Substitutions in a nanobody against a Pectobacterium brasiliense AAA family ATPase

Target ATPase sequence: MLLYVSGPHGAGKTTLINGLLQYDSFHKAYSYDCHIPDRTAYERASIRITKYLLEQQENIRRSKETDKIILADRGIYDTLCYIDAYLSLGWISKEQHQTLIEHINNLFFIYTRKKRDKVILLIPNIENLSLRLRKRSFDGDTRWMQENEHFSQILHDCYLTRFITLEKLNIIKVIWLINNASVMENIVYLRDELSKNNKDNNESK

Starting nanobody, numbered sequentially along the chain: QVQLQESGGGLVQAGGSLRLSCAASGNTKRIVVMGWYRQAPGKEREFVAAIFTSGLTDYADSVKGRFTISRDNAKNTVYLQMNSLKPEDTAVYYCASNLTHYWGQGTQVTVSS

Co-folded model of the target and the binder:
């Protein structure tokens, strides 16, 4: 099974993934190493579409060769959230956003495929995130801290709105996880939720 | 595990108002989003409205401007204020936690012409 771990920066995905990888039932997904030089937001999104397409093809193949859960650190659903945030910030035009959406739909077939991807959406505690960002930037330029907070808030809202839409349209199965507990408590919760979803899949066959 | 209890359903004339409540109990710290779905006889269950713990809201197009979802964080309770009710709003209304993960038992709303 291929399982995506999605979420904005600062959500704690690396810690969660590393914790899950301590169990024999989980393997790390193939990650295509992609250097993204100083590019426009539109170009960065285009490069990420190609990156995630290559990763998905390889990881779907690998997932068929094992009964283990292949953990991917982000996927195309994260790119949907980022381009929504880019549009909201005026970093890309409405026409550019529409072009990127059409490319994603045509390359990934997310509206026409019958099997839904499973996605853990890891949501940071927004109050704690803002406090952490302010602490890190306390000795720095407060203007840069405010701009980073604004982007982070917009991005978090875009994750919530995009993922609720994808789940309402039955495109993905989302495991909603607010990061408000220890990493071990989060892992226990996720393993229990994954056991429930595995029973549902078995019954459907 | 999370338990959801709906209340506030009933019979109302078209153009009237109702307020639904959903109280969550149990392991509520895992709740990210709460919302409402509805199911009319012979139809599939459809999304109505949702509210995140952040206060972000989302609505089905058919209810925008008429329904308002709200949250009392201290009570782990969400409310659906339904105004300008129409006969097509007649359904069993289900509270849901984390969209489709946990369900209440439902409350009947009937809108007469």
């Amino acid at each position: 099974m291929l399982l995506y771990v999605s979420g904005p920066h600062g959500a704690g995905k690396t810690t969660l993934i590393n914790g899950l990888l301590q169990y024999d039932s989980f393997h790390k997904a193939y990650s295509y190493d992609c250097h993204i030089p100083d590019r426009t937001a539109y170009e960065r999104a285009s490069i990420r579409i190609t990156k995630y397409l290559l990763e998905q093809q390889e990881n779907i193949r690998r997932s068929k060769e094992t009964d283990k859960i292949i953990l991917a650190d982000r996927g195309i659903y994260d790119t949907l959230c980022y381009i929504d945030a880019y549009l909201s910030l005026g970093w890309i035009s409405k026409e550019q956003h529409q072009t990127l959406i059409e490319h994603i739909n045509n390359l990934f077939f997310i509206y026409t495929r019958k099997k839904r991807d499973k996605v853990i959406l890891l949501i940071p505690n927004i109050e704690n995130l803002s406090l952490r960002l302010r602490k890190r930037s306390f000795d720095g330029d407060t203007r840069w801290m405010q701009e980073n907070e604004h982007f982070s808030q917009i991005l978090h809202d875009c994750y919530l709105t995009r993922f609720i839409t994808l789940e309402k349209l039955n495109i993905i199965k989302v495991i909603w996880l607010i990061n408000n507990a220890s990493v071990m408590e989060n892992i226990v919760y996720l393993r229990d939720e994954l056991s429930k979803n595995n029973k549902d899949n078995n019954e459907s066959k | 595990q999370v338990q959801l209890q709906e209340s506030g359903g009933g019979l109302v004339q078209a153009g009237g108002s109702l307020r639904l409540s959903c109280a969550a109990s149990g392991n509520t710290k895992r709740i990210v989003v709460m919302g409402w779905y509805r199911q009319a006889p012979g139809k599939e269950r459809e999304f109505v409205a949702a509210i995140f713990t952040s206060g972000l809201t989302d609505y089905a197009d058919s209810v925008k401007g008429r329904f308002t979802i709200s949250r009392d964080n201290a009570k782990n309770t969400v409310y659906l204020q339904m105004n300008s009710l129409k006969p097509e709003d007649t359904a069993v209304y289900y509270c849901a936690s984390n969209l489709t993960h946990y369900w209440g038992q439902g409350t009947q709303v009937t809108v007469s012409s």

All structures and outcomes described here were predicted by a structural model and remain unverified by experiment.

Step 1. L56T, in CDR2, came out behind the starting design in the prediction. The leucine had rested against the target's L160, but the threonine variant could not be placed reliably. A shorter, more polar side chain may have covered that hydrophobic spot less well.

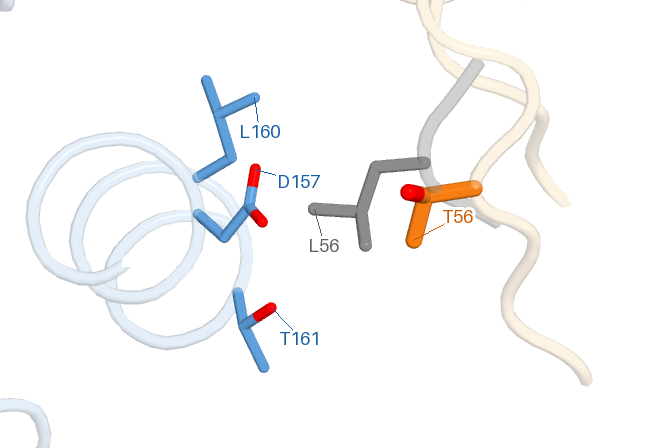
L56T beside target residues D157, L160 and T161, with the old side chain in gray, the new one in orange and the target's residues in blue. Each close-up shows one of several predicted models, with close polar atoms joined by dashes; the text counts only contacts that most of the models share.

Step 2. With V33I/F52Y, in CDR1 and CDR2, predicted affinity fell. V33 had lain against the target's W176, and F52 against L160, I164 and W176. Both substitutions added bulk at this hydrophobic patch, but the variant's position was uncertain and neither could be singled out.

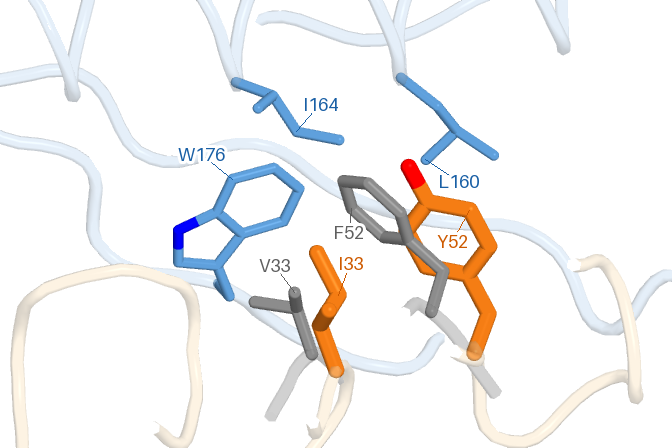
V33I/F52Y with target residues L160, I164 and W176.

Step 3. H101Q, in CDR3, made predicted binding far stronger and gave a new parent, the design carried forward. The histidine had touched the target's I175 and hydrogen-bonded to E193 and the V174 backbone. Glutamine kept the bond to E193 and bonded to the W176 backbone instead, while the binder's T100 gained a hydrogen bond to the target's K173. A flexible amide, both donor and acceptor, probably fitted this strand better than the ring.

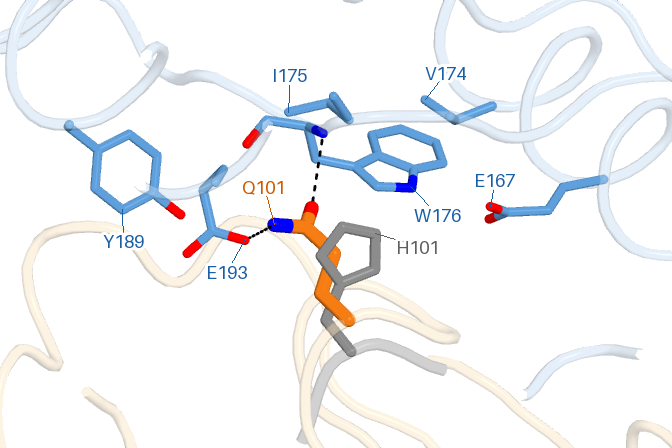
H101Q with target residues including V174, W176 and E193.

Step 4. L56F came out far behind the parent in the prediction. Phenylalanine kept the contact with the target's L160 and also reached D157, but the binder's framework residue F47 lost touch with the target's I164. The ring may have disturbed how the neighboring surface was seated.

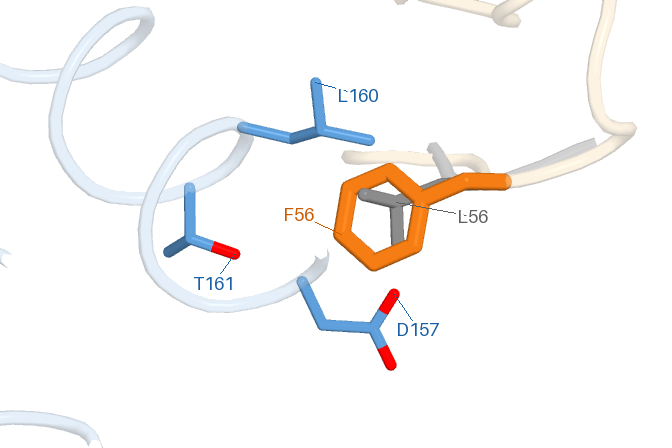
L56F with target residues D157, L160 and T161.

Step 5. L56W lowered predicted affinity sharply. Where leucine had met the target's L160, tryptophan left the model without a dependable arrangement. With threonine and phenylalanine, this suggested that the site preferred a medium-sized aliphatic side chain.

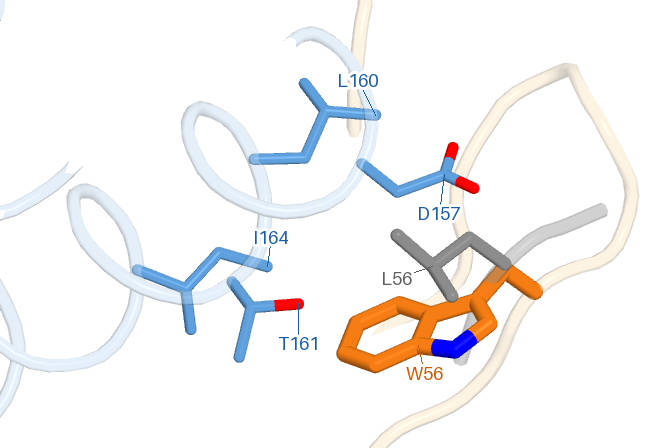
L56W with target residues D157, L160, T161 and I164.

Step 6. For Y59Q/Q101K, in CDR2 and CDR3, predicted binding was far weaker. Position 59 lost only a glancing contact with the target's K168. K101 formed a salt bridge with the target's E193 but gave up the bond to the W176 backbone, and the binder's T100 and Y102 lost their hydrogen bonds to K173 and E193, respectively. The disruption centered on CDR3, although the two substitutions were not separated.

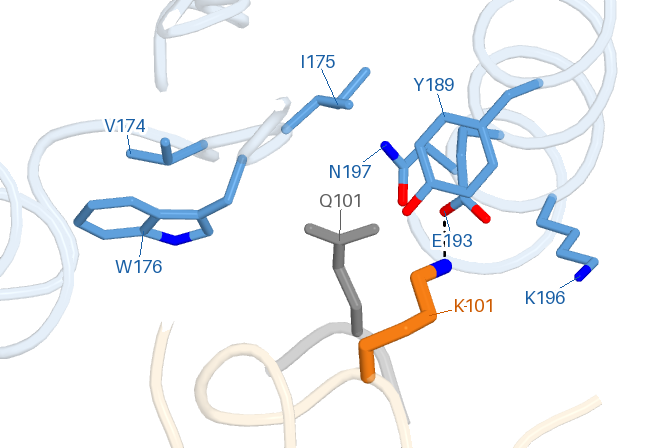
Q101K with target residues including W176, E193 and K196.

Step 7. Y59R left predicted affinity about level, and the parent was retained. Tyrosine had only brushed the target's K168, and arginine found no lasting partner. Position 59 seemed to matter little, which made Q101K the likelier cause of the preceding loss.

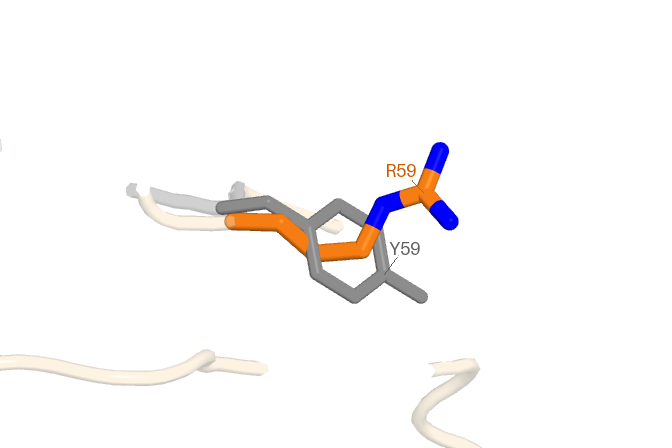
Y59R, with no target residue close enough to be drawn.

Step 8. After F52D, predicted affinity fell steeply. Phenylalanine had covered the target's L160, I164 and W176, whereas the aspartate variant had no well-defined placement. Burying a carboxylate among nonpolar groups strips away its water without compensation, a plausible reason for the loss.

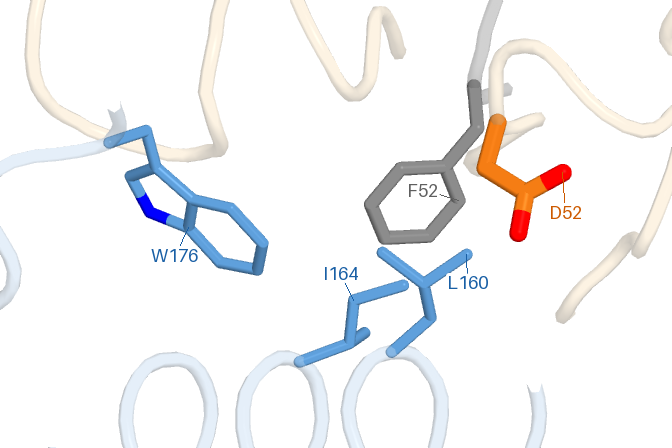
F52D with target residues L160, I164 and W176.

Step 9. T100Q, in CDR3, came out ahead in the prediction and joined H101Q in the parent. Threonine had hydrogen-bonded to the target's K173. Glutamine instead lay along the target's helical residue E167 and bonded to its backbone, so the longer side chain apparently offered both packing and a well-placed amide.

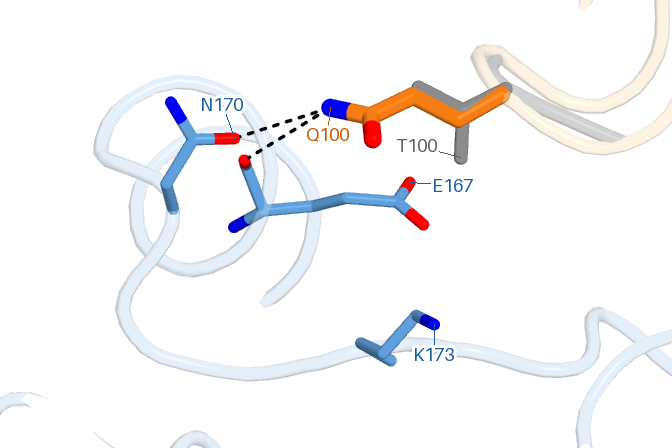
T100Q with target residues E167, N170 and K173.

Step 10. K29R/L56F, in CDR1 and CDR2, weakened predicted binding. Like lysine, R29 made a salt bridge to the target's E185 and used its backbone to bond to N180. F56 touched the target's L160 but not T161, which leucine had reached in this parent. The binder's V32 gained contact with L177, while its R30 and Q101 lost bonds to the backbones of I178 and W176, respectively. Given step 4, L56F was the likelier cause.

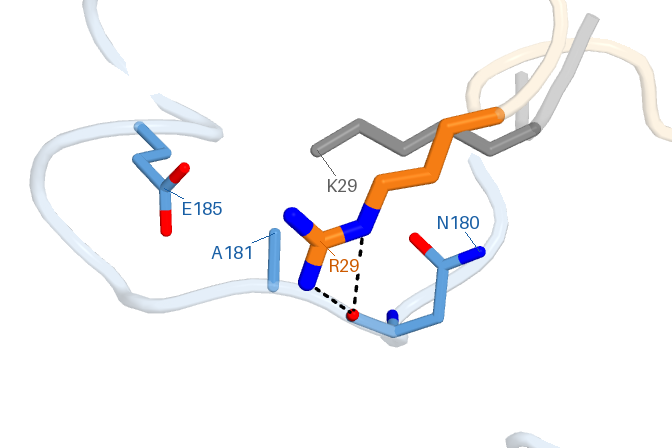
K29R with target residues N180, A181 and E185.

Step 11. Predicted affinity fell with Q100R. Arginine still lay against the target's E167, but it lost glutamine's backbone hydrogen bond and formed no salt bridge in exchange. The amide seemed more useful here than a positive charge.

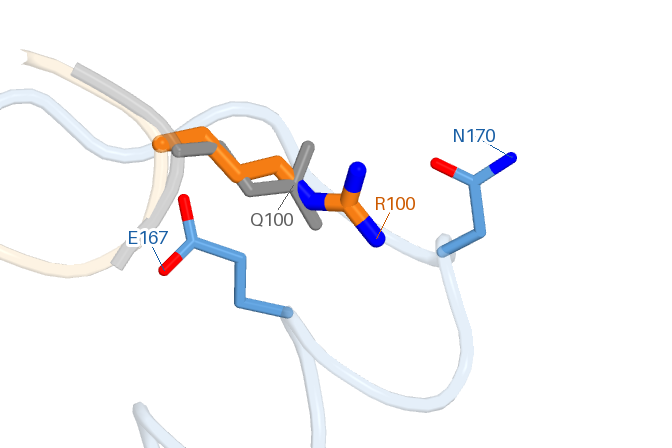
Q100R with target residues E167 and N170.

Step 12. The Q101R variant came out behind in the prediction. Arginine formed a salt bridge with the target's E193 but lost the contact with I175 and the bond to the W176 backbone, and it pressed against the like-charged K196. As with lysine, pairing with E193 apparently did not make up for leaving the strand.

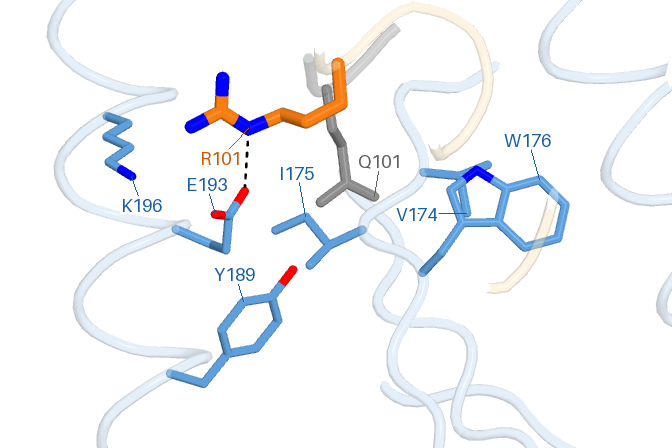
Q101R with target residues including I175, W176, E193 and K196.

Step 13. K29Y/V32I, both in CDR1, made predicted binding much weaker. Y29 kept its backbone bond to the target's N180 but lost the salt bridge to E185. I32 still touched the target's I123 and W176 but no longer I178. The binder's Y102 gained a hydrogen bond to Y189 and contact with E193, which evidently did not compensate. Either substitution could have been responsible.

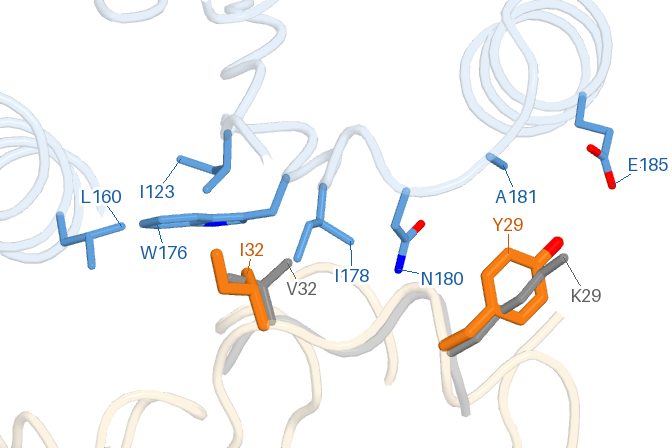
K29Y/V32I with target residues including I123, W176, I178, N180 and E185.

Step 14. With F52L/Y102K, in CDR2 and CDR3, predicted affinity rose, and both substitutions entered the parent. L52 kept the target's L160 and I164 but no longer reached W176. K102 gave up tyrosine's hydrogen bond to the target's E193 and sat near the like-charged K196. The binder's D58 and Q101 gained packing against K168 and E193, respectively, whereas K29 lost its salt bridge, F47 its contact with I164 and L99 its contact with W176. These contacts did not explain the gain, and neither substitution was tested alone.

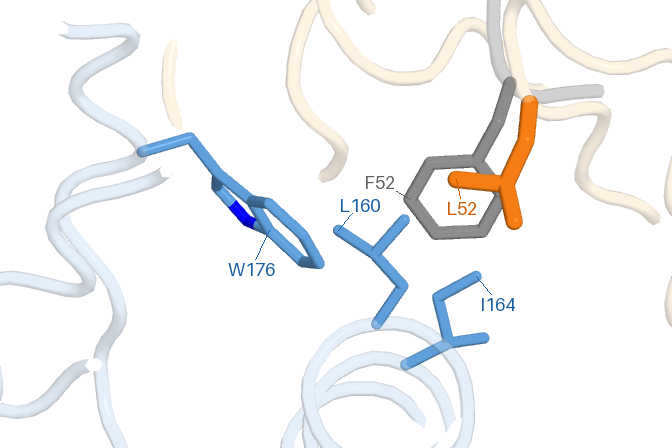
F52L with target residues L160, I164 and W176.

Step 15. K102E made little difference to predicted binding, and lysine stayed. Glutamate formed a salt bridge with the target's K196 but approached the like-charged E193, with which the binder's Q101 lost its packing. Between an acid and a base, neither charge appeared to have an advantage.

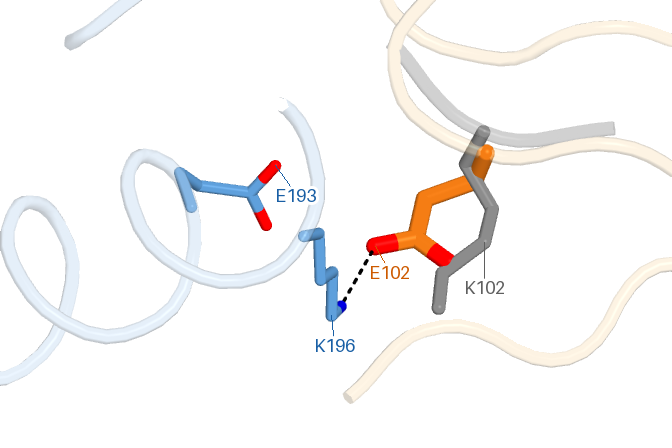
K102E with target residues E193 and K196.

Step 16. D58N/L99G, in CDR2 and CDR3, came out far behind in the prediction. N58 still touched the target's I164, but a hydrogen bond replaced the salt bridge to K168. Leucine had packed against the target's I164 and E167, whereas glycine only grazed E167 and W176. The binder's V33 gained contact with I164 and its Y59 backbone bonded to K168, but R30 lost its bonds to the I178 and E185 backbones, and Q100 its bond to R116. Lost charge pairing, lost packing or a looser loop could each have contributed.

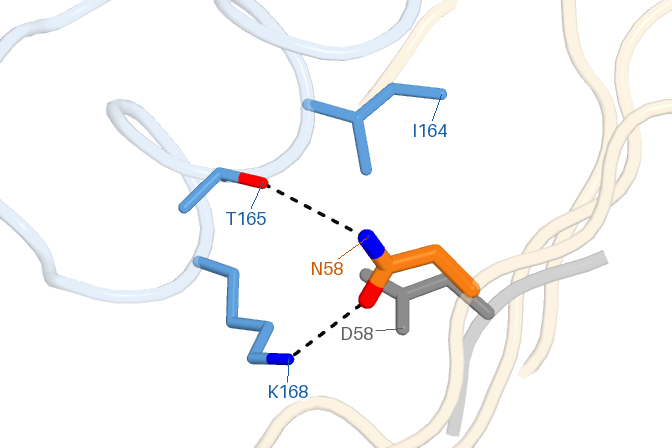
D58N with target residues I164, T165 and K168.

The best design was F52L/T100Q/H101Q/Y102K. It came out far ahead of the start in the prediction, with a confidently modelled interface.

Its sequence: QVQLQESGGGLVQAGGSLRLSCAASGNTKRIVVMGWYRQAPGKEREFVAAILTSGLTDYADSVKGRFTISRDNAKNTVYLQMNSLKPEDTAVYYCASNLQQKWGQGTQVTVSS

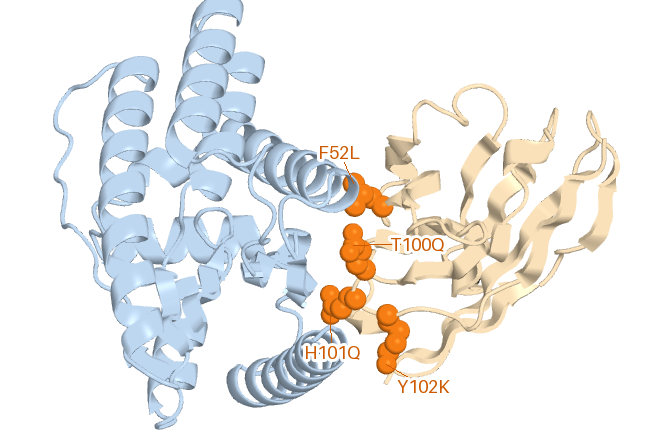
The final complex, with the target in pale blue, the binder in pale orange and the side chains that differ from the start as orange spheres.

The predictions favored nonpolar cover for the target's hydrophobic surface, with the binder's V32 and V33 against W176, L52 against L160 and I164, and L99 against I164. Leucine was also preferred at binder position 56. Around this core they favored neutral amides in CDR3: Q100 bonded to the target's R116, N170 and E167 backbone, and Q101 to Y189 and the W176 backbone. At the edges, the binder's D58 paired with the target's K168, and R30 bonded to N180, N186 and the I178 and E185 backbones, although neither was varied alone.

Binder position 59 tolerated arginine, and 102 took either charge. The predictions disfavored aspartate at 52, threonine or an aromatic ring at 56, and positive side chains at 100 or 101 that gave up a hydrogen bond to the target's backbone.